A single cysteine, the only one in the target, sits in a loop of the site, beside a stretch of leucine-rich helices and a cluster of charged side chains. The target was large ribosomal subunit protein uL10 from Katanobacteria, possibly just one domain of it, and the binder was a helical miniprotein of 82 residues. All structures and outcomes were computed, and none came from an experiment.

Target sequence: MPTEKKQNIINDLKDKFRRAKAVFFVDYKGINASKISALRTEVRENDGEIEIAKNTLVNIAAGENISNKLTGPTAIIFAFSDPIAALKPAYKLFKEIQLPTFKIGILDGRLISDKEMLELATIPSCEILAAKLVGQLKSPIYRLHNALISNQNKLVLTLSAIASQKQ

Starting binder: MERDYTAAERRRIERAVDDHAGNPELPARLRRFRAASERLVDHPSRASLTLFLLESRQILKDAAENGMTGDELIALAQRVFR

Modelled complex:
């Protein structure tokens, strides 16, 4: 049975996993304390949180889908509003010093790879891309979506609503 | 709505679909794209939009790497989800 202290950590992590729109796991080995503190500040400025926890506790809190995917020291980046915005400070640091090492992420319930996390960090503002898709009714992506989904008008309304949002 | 194709265009599309229907990567990518599309419509949010955008870039990249046109990709999707 976990100790009271371990259980409190697990419960705190579970609450953050529940609230987060996305979660990113990185290896912070090799990053000095000054850069970790700066990264933490920048993540917080983007409505995120960075937390370091032992992999055994993280596996319990996050569930079976990330088992055996976390090796070595783990820092968790929680994104509470914009998934891309919270990830970008870590990507910026990666471009400067080739650290942190990206492990895996969870986005809208889907497990994403280190390669997908790197690609995600390069995506322009979701609002700008959504607006472009709305304006291009014959784009391959719009046509593909419409071929697969029976409620075609809802996509246009959804993209327009997101494109006009400020958060 | 589908546009009219010439007979030659239809044969080209059918050959491309036949060539790629057995490819495990493209049908699997299409399934992920469809799932992301459904999530965005049923549960609109910044997270579901972000995942949809990621899957959109990935399926277009894979189609381009396989020399597929948009029409051919759509036809493949219709075969896969028939």
């Amino acid at each position: 049975m976990p100790t009271e202290k371990k259980q409190n950590i697990i419960n705190d992590l579970k609450d953050k996993f529940r609230r987060a729109k996305a979660v990113f796991f990185v290896d912070y080995k090799g990053i000095n304390a000054s850069k970790i503190s700066a990264l933490r500040t920048e993540v917080r400025e983007n409505d995120g949180e960075i937390e370091i926890a032992k992999n055994t506790l993280v596996n319990i809190a996050a569930g079976e889908n990330i088992s055996n995917k976390l090796t070595g020291p783990t820092a968790i980046i929680f994104a509470f509003s914009d998934p891309i915005a919270a990830l970008k400070p870590a990507y910026k640091l990666f471009k400067e010093i080739q650290l942190p090492t990206f492990k895996i992420g969870i986005l809208d319930g889907r497990l994403i790879s280190d390669k997908e996390m790197l690609e995600l960090a390069t995506i322009p503002s979701c609002e700008i891309l959504a607006a472009k898709l709305v304006g291009q009714l014959k784009s391959p992506i719009y046509r593909l979506h419409n071929a697969l989904i029976s409620n075609q008008n809802k996509l246009v309304l959804t993209l327009s609503a997101i494109a006009s949002q400020k958060q | 709505m589908e546009r009219d194709y010439t007979a030659a265009e239809r044969r080209r599309i059918e050959r491309a679909v036949d060539d790629h229907a057995g490819n495990p990567e493209l049908p699997a990518r299409l399934r992920r794209f469809r799932a992301a599309s459904e999530r965005l419509v049923d549960h609109p949010s910044r997270a579901s939009l972000t995942l949809f955008l990621l899957e959109s870039r990935q399926i277009l990249k894979d189609a381009a790497e396989n020399g597929m046109t948009g029409d051919e990709l759509i036809a493949l999707a219709q075969r896969v989800f028939r």

The binder began with its second, third and fourth helices against the target. Each mutant was made from the reference, the best design so far, and ranked against it. Substitutions always refer to the binder. Residues numbered above 82 belong to the target, and lower-numbered target residues are identified as such.

The first mutant, A77L, enlarged an alanine in helix 4 that only grazed the target's L144 and L148. It ranked lower, and no reliable bound structure emerged. Leucine suits such neighbours chemically, so the likely problem was a lack of room.

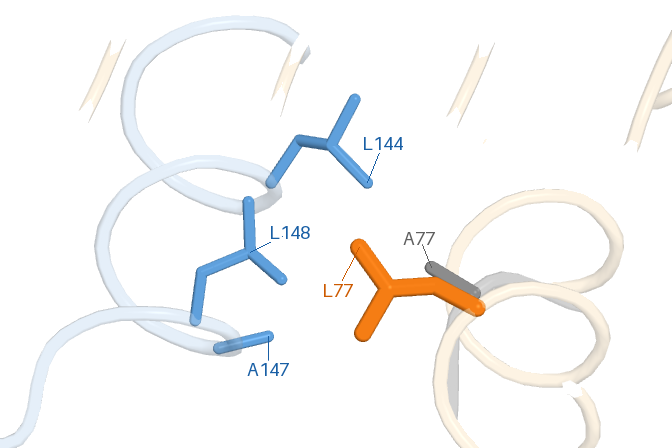
A77L is shown near L144, A147 and L148, with the old side chain gray, the new one orange and target residues blue. The close-ups each come from a single predicted structure, whose polar contacts are dashed; only those that persist from model to model count as bonds in the text.

L49V+F52Y+R57K altered helix 3, where L49 lay against C126 and I162, F52 touched I141, and R57 paired with E119, hydrogen-bonded to T122 and met I123. The ranking was about the same, so the reference stayed. In a shifted pose, V49 touched L129, L133 and I162, Y52 added L133 and H145, and K57 had no lasting partner. Gains and losses may have cancelled.

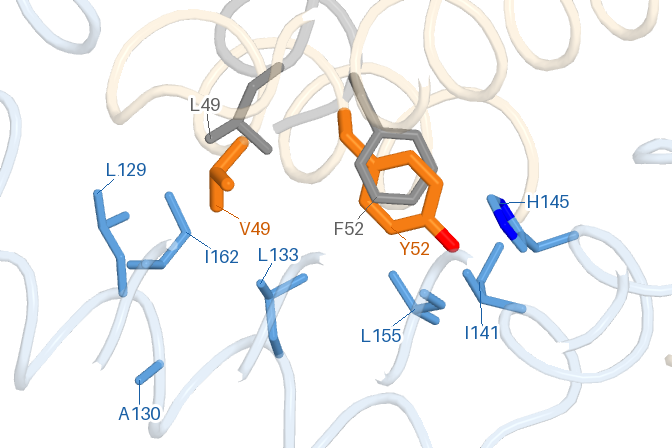
L49V and F52Y are shown with target residues including L129, L133, I141 and I162.

In R46N+S48R+L51W, the outgoing R46 had formed salt bridges with the target's D82 and E127, S48 had brushed D108, and L51 had rested on L107 and R110. This mutant ranked level with the reference and was set aside. N46 hydrogen-bonded to the backbone of the target's S81, R48 paired with D108, and W51 spread onto L111 and I112. However, the binder's R39 and E55 lost their salt bridges, suggesting that contacts were merely traded.

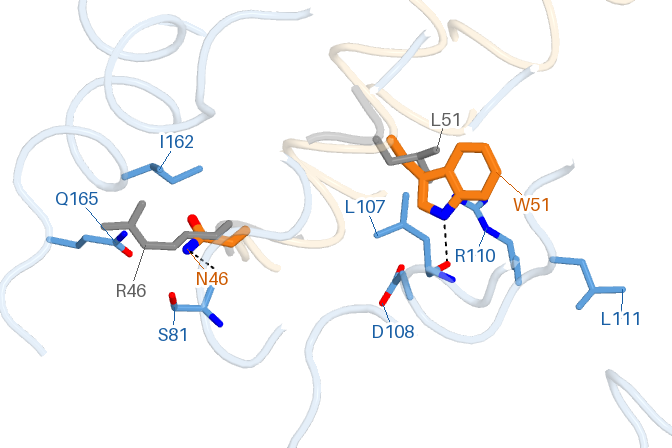
R46N and L51W are shown near the target's S81, L107, D108 and R110.

L51R+L53A+Q78R replaced the leucine on L107 and R110, another on C126 and L129, and a glutamine just within reach of A147. It ranked higher and became the reference. A53 touched I123 and L129, while R51 sat near the like-charged R110 and R78 still only skimmed A147. Neither arginine offered an obvious gain, so the smaller residue at 53 may have let helix 3 settle, though it was never tested alone.

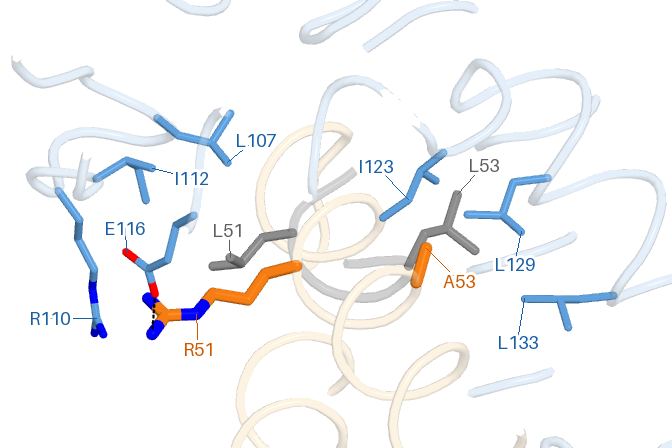
L51R and L53A are shown with target residues including R110, I123 and L129.

R39K+I59L+A77I changed the arginine paired with D108, an isoleucine against L144 and the alanine now resting on L148. It ranked far worse, with no dependable pose. The first two substitutions were conservative, so crowding at 77 was a plausible cause, but the three could not be separated.

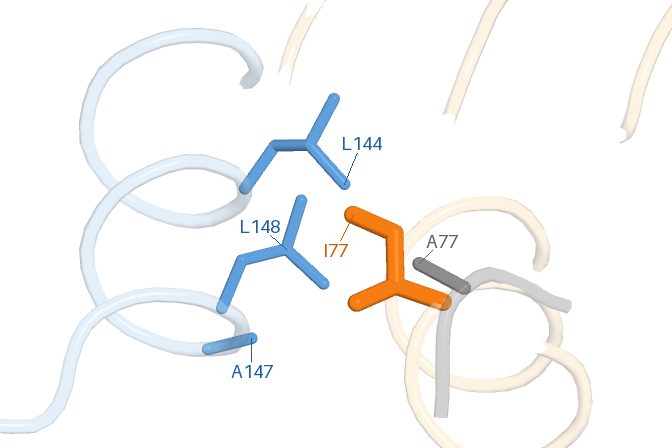
A77I is laid onto the earlier design's pose beside L144, A147 and L148.

R39Q+L49I+R51H acted on the D108 salt bridge, the leucine among C126, L129, A130 and I162, and the arginine near R110. The result ranked lower. Q39 touched D108 without a charge to match it, I49 exchanged L129 for L159, and H51 hydrogen-bonded to D108. That bond may have been too little to offset the lost ion pair and altered packing.

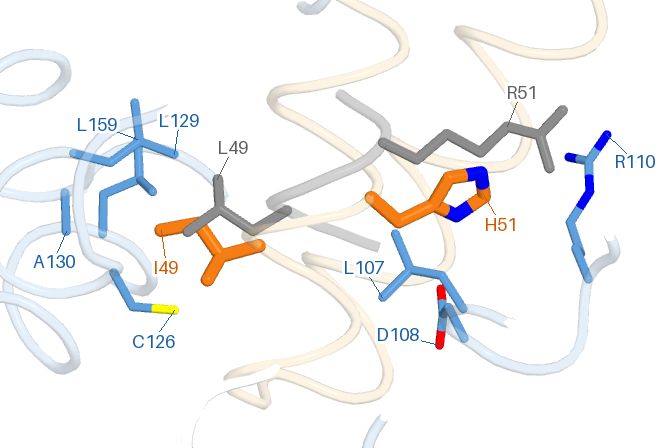
L49I and R51H are shown with target residues including D108, R110, C126 and L159.

L30K+D71K+A77E put charges where L30 met L144 and A77 met L148, and reversed the charge of D71, the partner of R143. It ranked worse, and its placement on the target was uncertain. Charges against leucines and a lysine facing an arginine could each have been unfavorable.

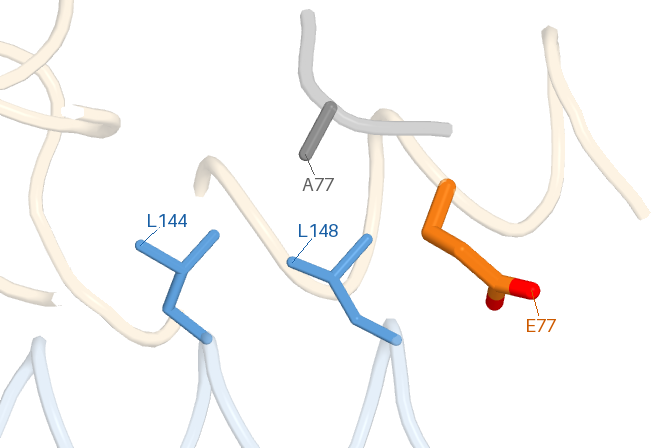
A77E is laid onto the earlier design's pose next to L144 and L148.

T50A trimmed a helix 3 threonine that lay against I84 and L107. Ranking higher, it took over as the reference. Alanine kept both contacts and added P83, and the neighbouring binder residue A47 touched the target's K21. This gain belonged to one substitution: a small nonpolar side chain probably fitted the hydrophobic recess better than a branched one with a hydroxyl, and alanine also favors a helix.

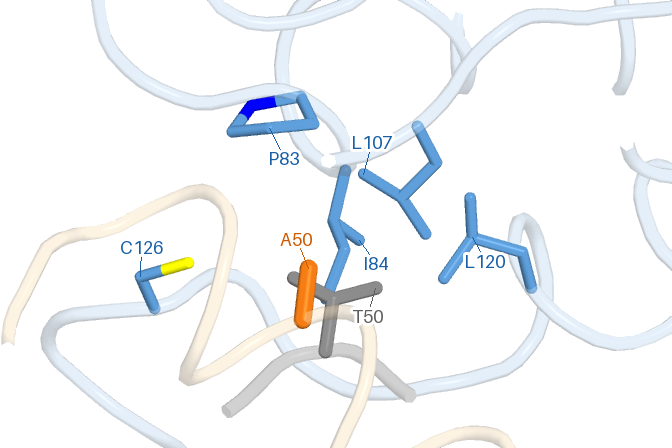
T50A is shown among P83, I84, L107, L120 and C126.

R51L restored leucine where the arginine had come to touch L107, D108 and R110, pairing with the aspartate. The ranking barely moved, and the reference was kept. Leucine touched the same residues. Losing the attraction to D108 was perhaps balanced by relieving the repulsion from R110.

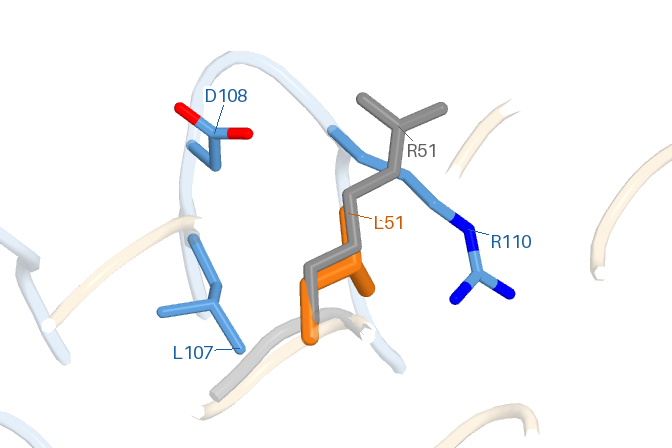
R51L is shown beside L107, D108 and R110.

R46P+R51L+F81A combined that substitution with replacement of R46, then against the target's S81, D82 and C126, and of the binder's F81, against L148. It ranked better, and all three were carried forward. P46 kept the target's S81 and C126, L51 kept its neighbours, and A81 still met L148. Elsewhere, the binder's F52 reached L155 and its L60 reached P140. Since R51L alone had been neutral, the gain probably came from proline, which suits the start of a helix, or from reduced bulk beside L148.

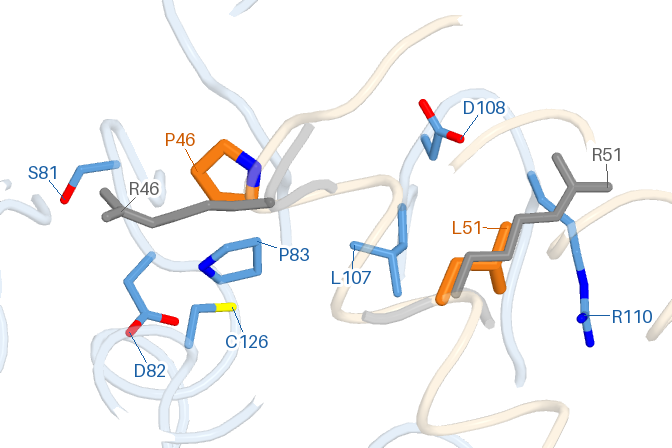
R46P and R51L are shown with the target's S81, C126, L107 and R110, among others.

L40M+R57S+A77F replaced the leucine on T158, the arginine on T122 and I123, and the alanine on L148. This combination ranked far lower. M40 moved to L159, S57 hydrogen-bonded to E119 but left its former partners, and F77 stayed on L148. The binder's new contacts with L155 and P140 disappeared. A short residue at 57 and a bulky one at 77 were both plausible causes.

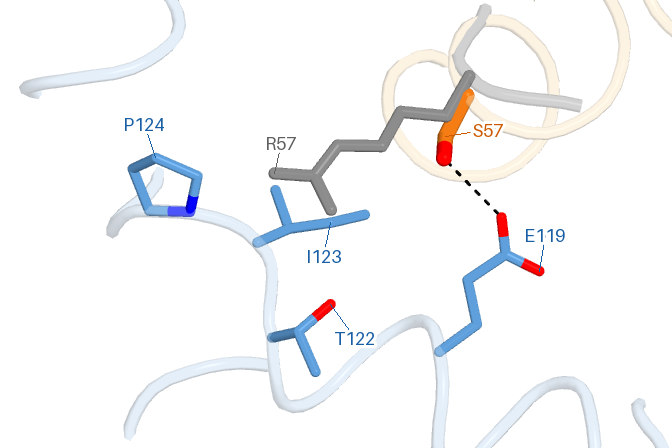
R57S is shown near E119, T122, I123 and P124.

P27I+Q58L+E65A changed a glutamine at the fringe of E116 and E119, plus two residues with no persistent target contact. It ranked higher and was adopted as the reference. L58 lay against E116, while I27 and A65 remained free of the target. The binder's R57 regained its salt bridge to E119, L30 returned to L144 and F33 to H145. Steadier helices might have contributed, but no single substitution could be credited.

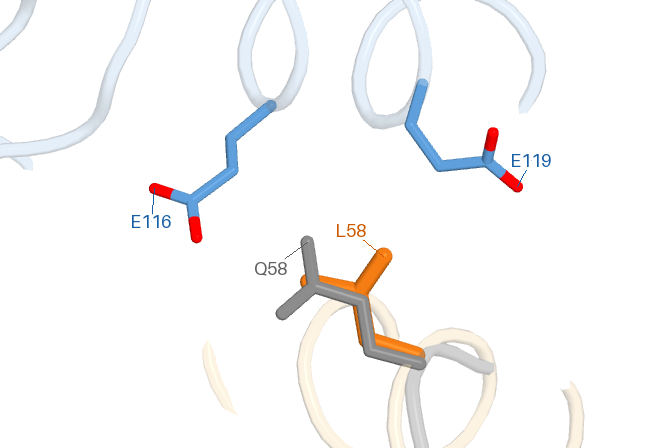
Q58L is shown beside E116 and E119.

R39H+L49M+R57D replaced the arginines paired with D108 and E119, along with the leucine on C126 and L129. It ranked much worse. H39 kept a hydrogen bond to D108 and M49 added A130 and L159, but D57 placed a negative charge beside E119. That repulsion, together with the lost salt bridges, probably outweighed the extra packing.

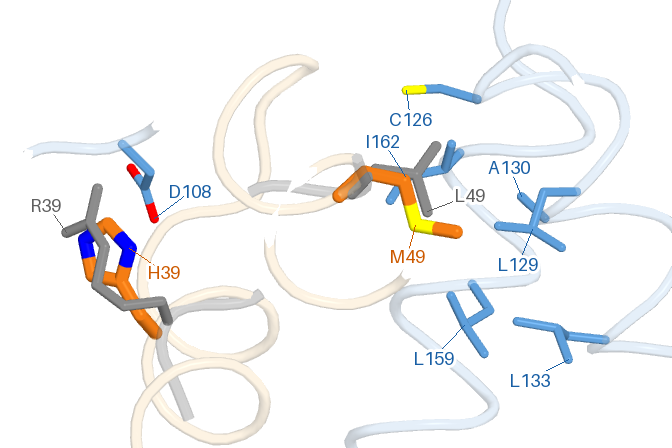
L49M and R39H are shown with target residues including D108, C126, L129 and L159.

E55Y replaced a glutamate that paired with R110 but also lay near E116. It ranked about equally and was not retained. The tyrosine leaned on R110, so ring packing and relief of the acidic repulsion apparently made up for the salt bridge.

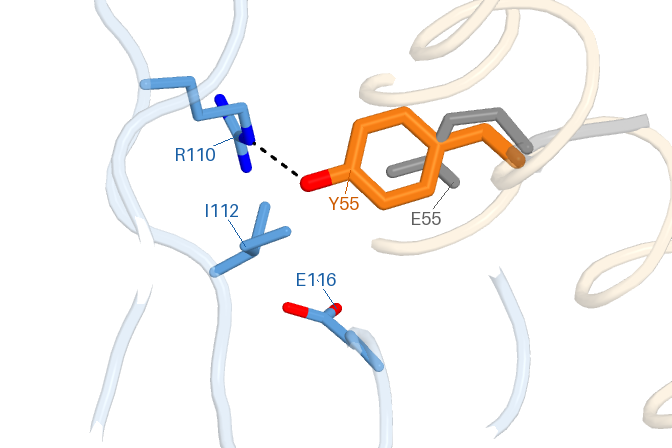
E55Y is shown near R110, I112 and E116.

E2R+L49A+R57W changed a loop residue with no target partner, the leucine on C126 and L129, and the arginine engaging E119, T122 and I123. The mutant ranked far below the reference. R2 found no partner either, and A49 touched only I162. W57 hydrogen-bonded to E119 and met I123, but lacked the salt bridge and the bond to T122. Lost charge at 57 and lost packing at 49 may both have mattered.

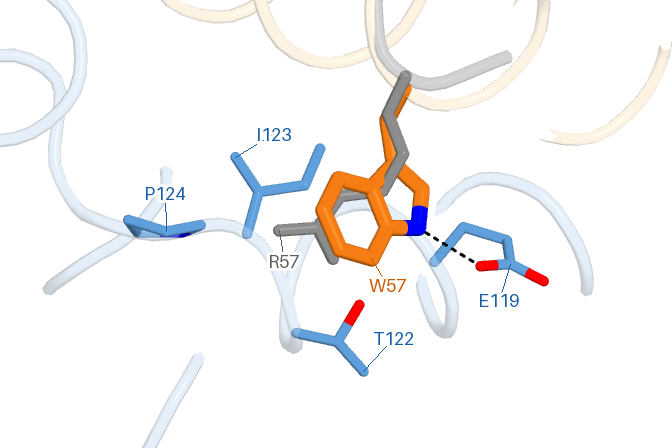
R57W is shown with E119, T122, I123 and P124.

P46R+L49A+A50T restored two starting residues, replacing the proline on the target's S81 and the alanine on P83, I84 and L107, and again shortened the leucine on C126 and L129. It ranked lower. R46 paired with E127 and hydrogen-bonded to the Q165 backbone, A49 again met only I162, and T50 kept alanine's neighbours. The drop agreed with the earlier preference for alanine at 50, although the other substitutions may have shared in it.

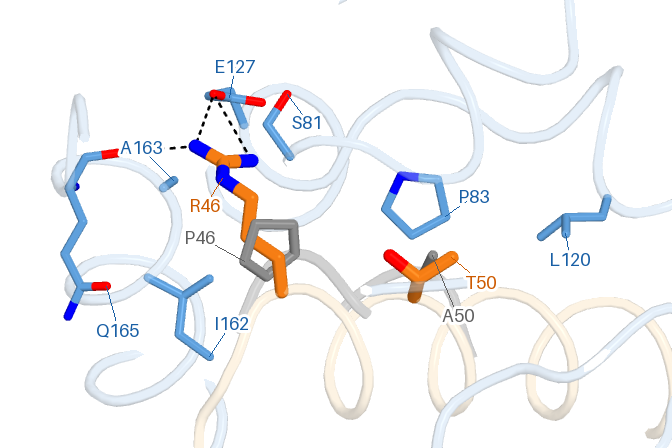
P46R and A50T are shown with target residues including S81, P83, E127 and Q165.

R29K+S48L+L58R altered an arginine paired with E116, the serine at the edge of D108 and the leucine on E116. Its ranking was far worse. K29 lost steady contact, L48 pressed on D108, and R58 paired with E116 but approached R110. The binder's L30 and F33 also came away from L144 and I141, respectively, suggesting that changes around the charged cluster had disturbed the hydrophobic packing.

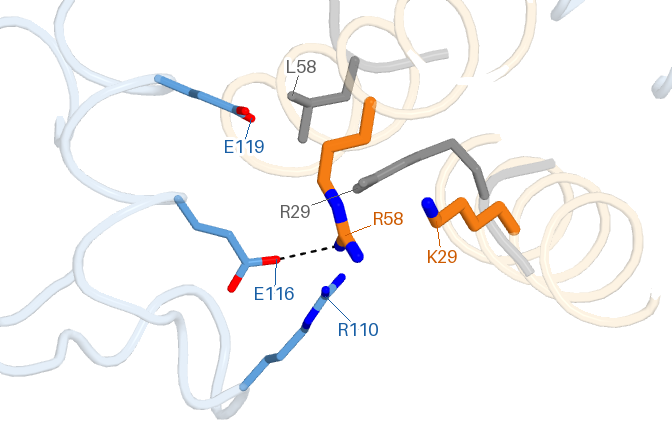
L58R and R29K are shown near R110, E116 and E119.

A7P+P46Y+A77G changed a helix 1 alanine with no target contact, the proline on the target's S81 and the alanine on L148. It ranked neither higher nor lower, leaving the reference in place. P7 stayed clear of the target, Y46 added the target's D82, C126, I162 and Q167, and G77 only brushed L144, A147 and L148. The tyrosine's wider reach may have been offset by looser packing or less stable helices.

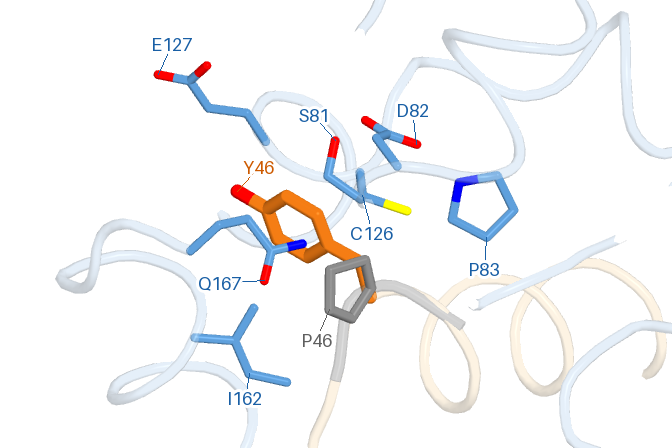
P46Y is shown with the target's S81, D82, C126, I162 and Q167, among others.

The best design overall was the reference established by P27I+Q58L+E65A. Relative to the start it carried P27I+R46P+T50A+L53A+Q58L+E65A+Q78R+F81A, with position 51 back at leucine. It ranked far higher than the starting binder, and its interface was predicted with confidence.

Final binder: MERDYTAAERRRIERAVDDHAGNPELIARLRRFRAASERLVDHPSPASLALFALESRLILKDAAANGMTGDELIALARRVAR

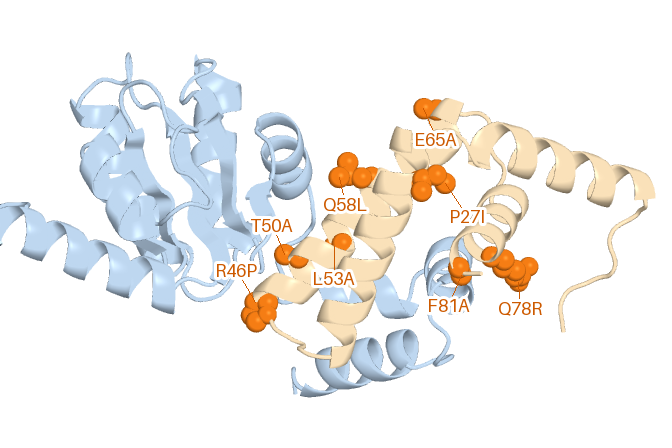
The whole final complex is shown with the target pale blue, the binder pale orange and the side chains that differ from the start as orange spheres.

For this target, the predictions favored a close-fitting hydrophobic interface. The binder's L30, F33, F52, I59 and I74 covered the surface around I141, L144 and L148, while L49 lay on C126 and L129. Small residues completed the fit. The clearest evidence was for alanine at 50, against P83, I84 and L107. Alanines at 53 and 81 and proline at 46 also accompanied gains, though only in combinations. Position 77 appeared to need alanine or glycine, since every mutant with a larger residue there ranked lower.

Among the polar contacts, the predictions favored keeping a long, positive side chain at binder position 57 near E119 and T122, arginine at 39 opposite D108, and aspartate at 71 opposite R143, all on evidence from combined substitutions. Positions 51 and 55, near R110, accepted either the charged or the uncharged residue compared there. They argued against bulk at 77, shortening L49 to alanine, charges facing L144 or L148, and like charges facing E119 or R143. Extra contacts alone often brought no improvement in predicted binding.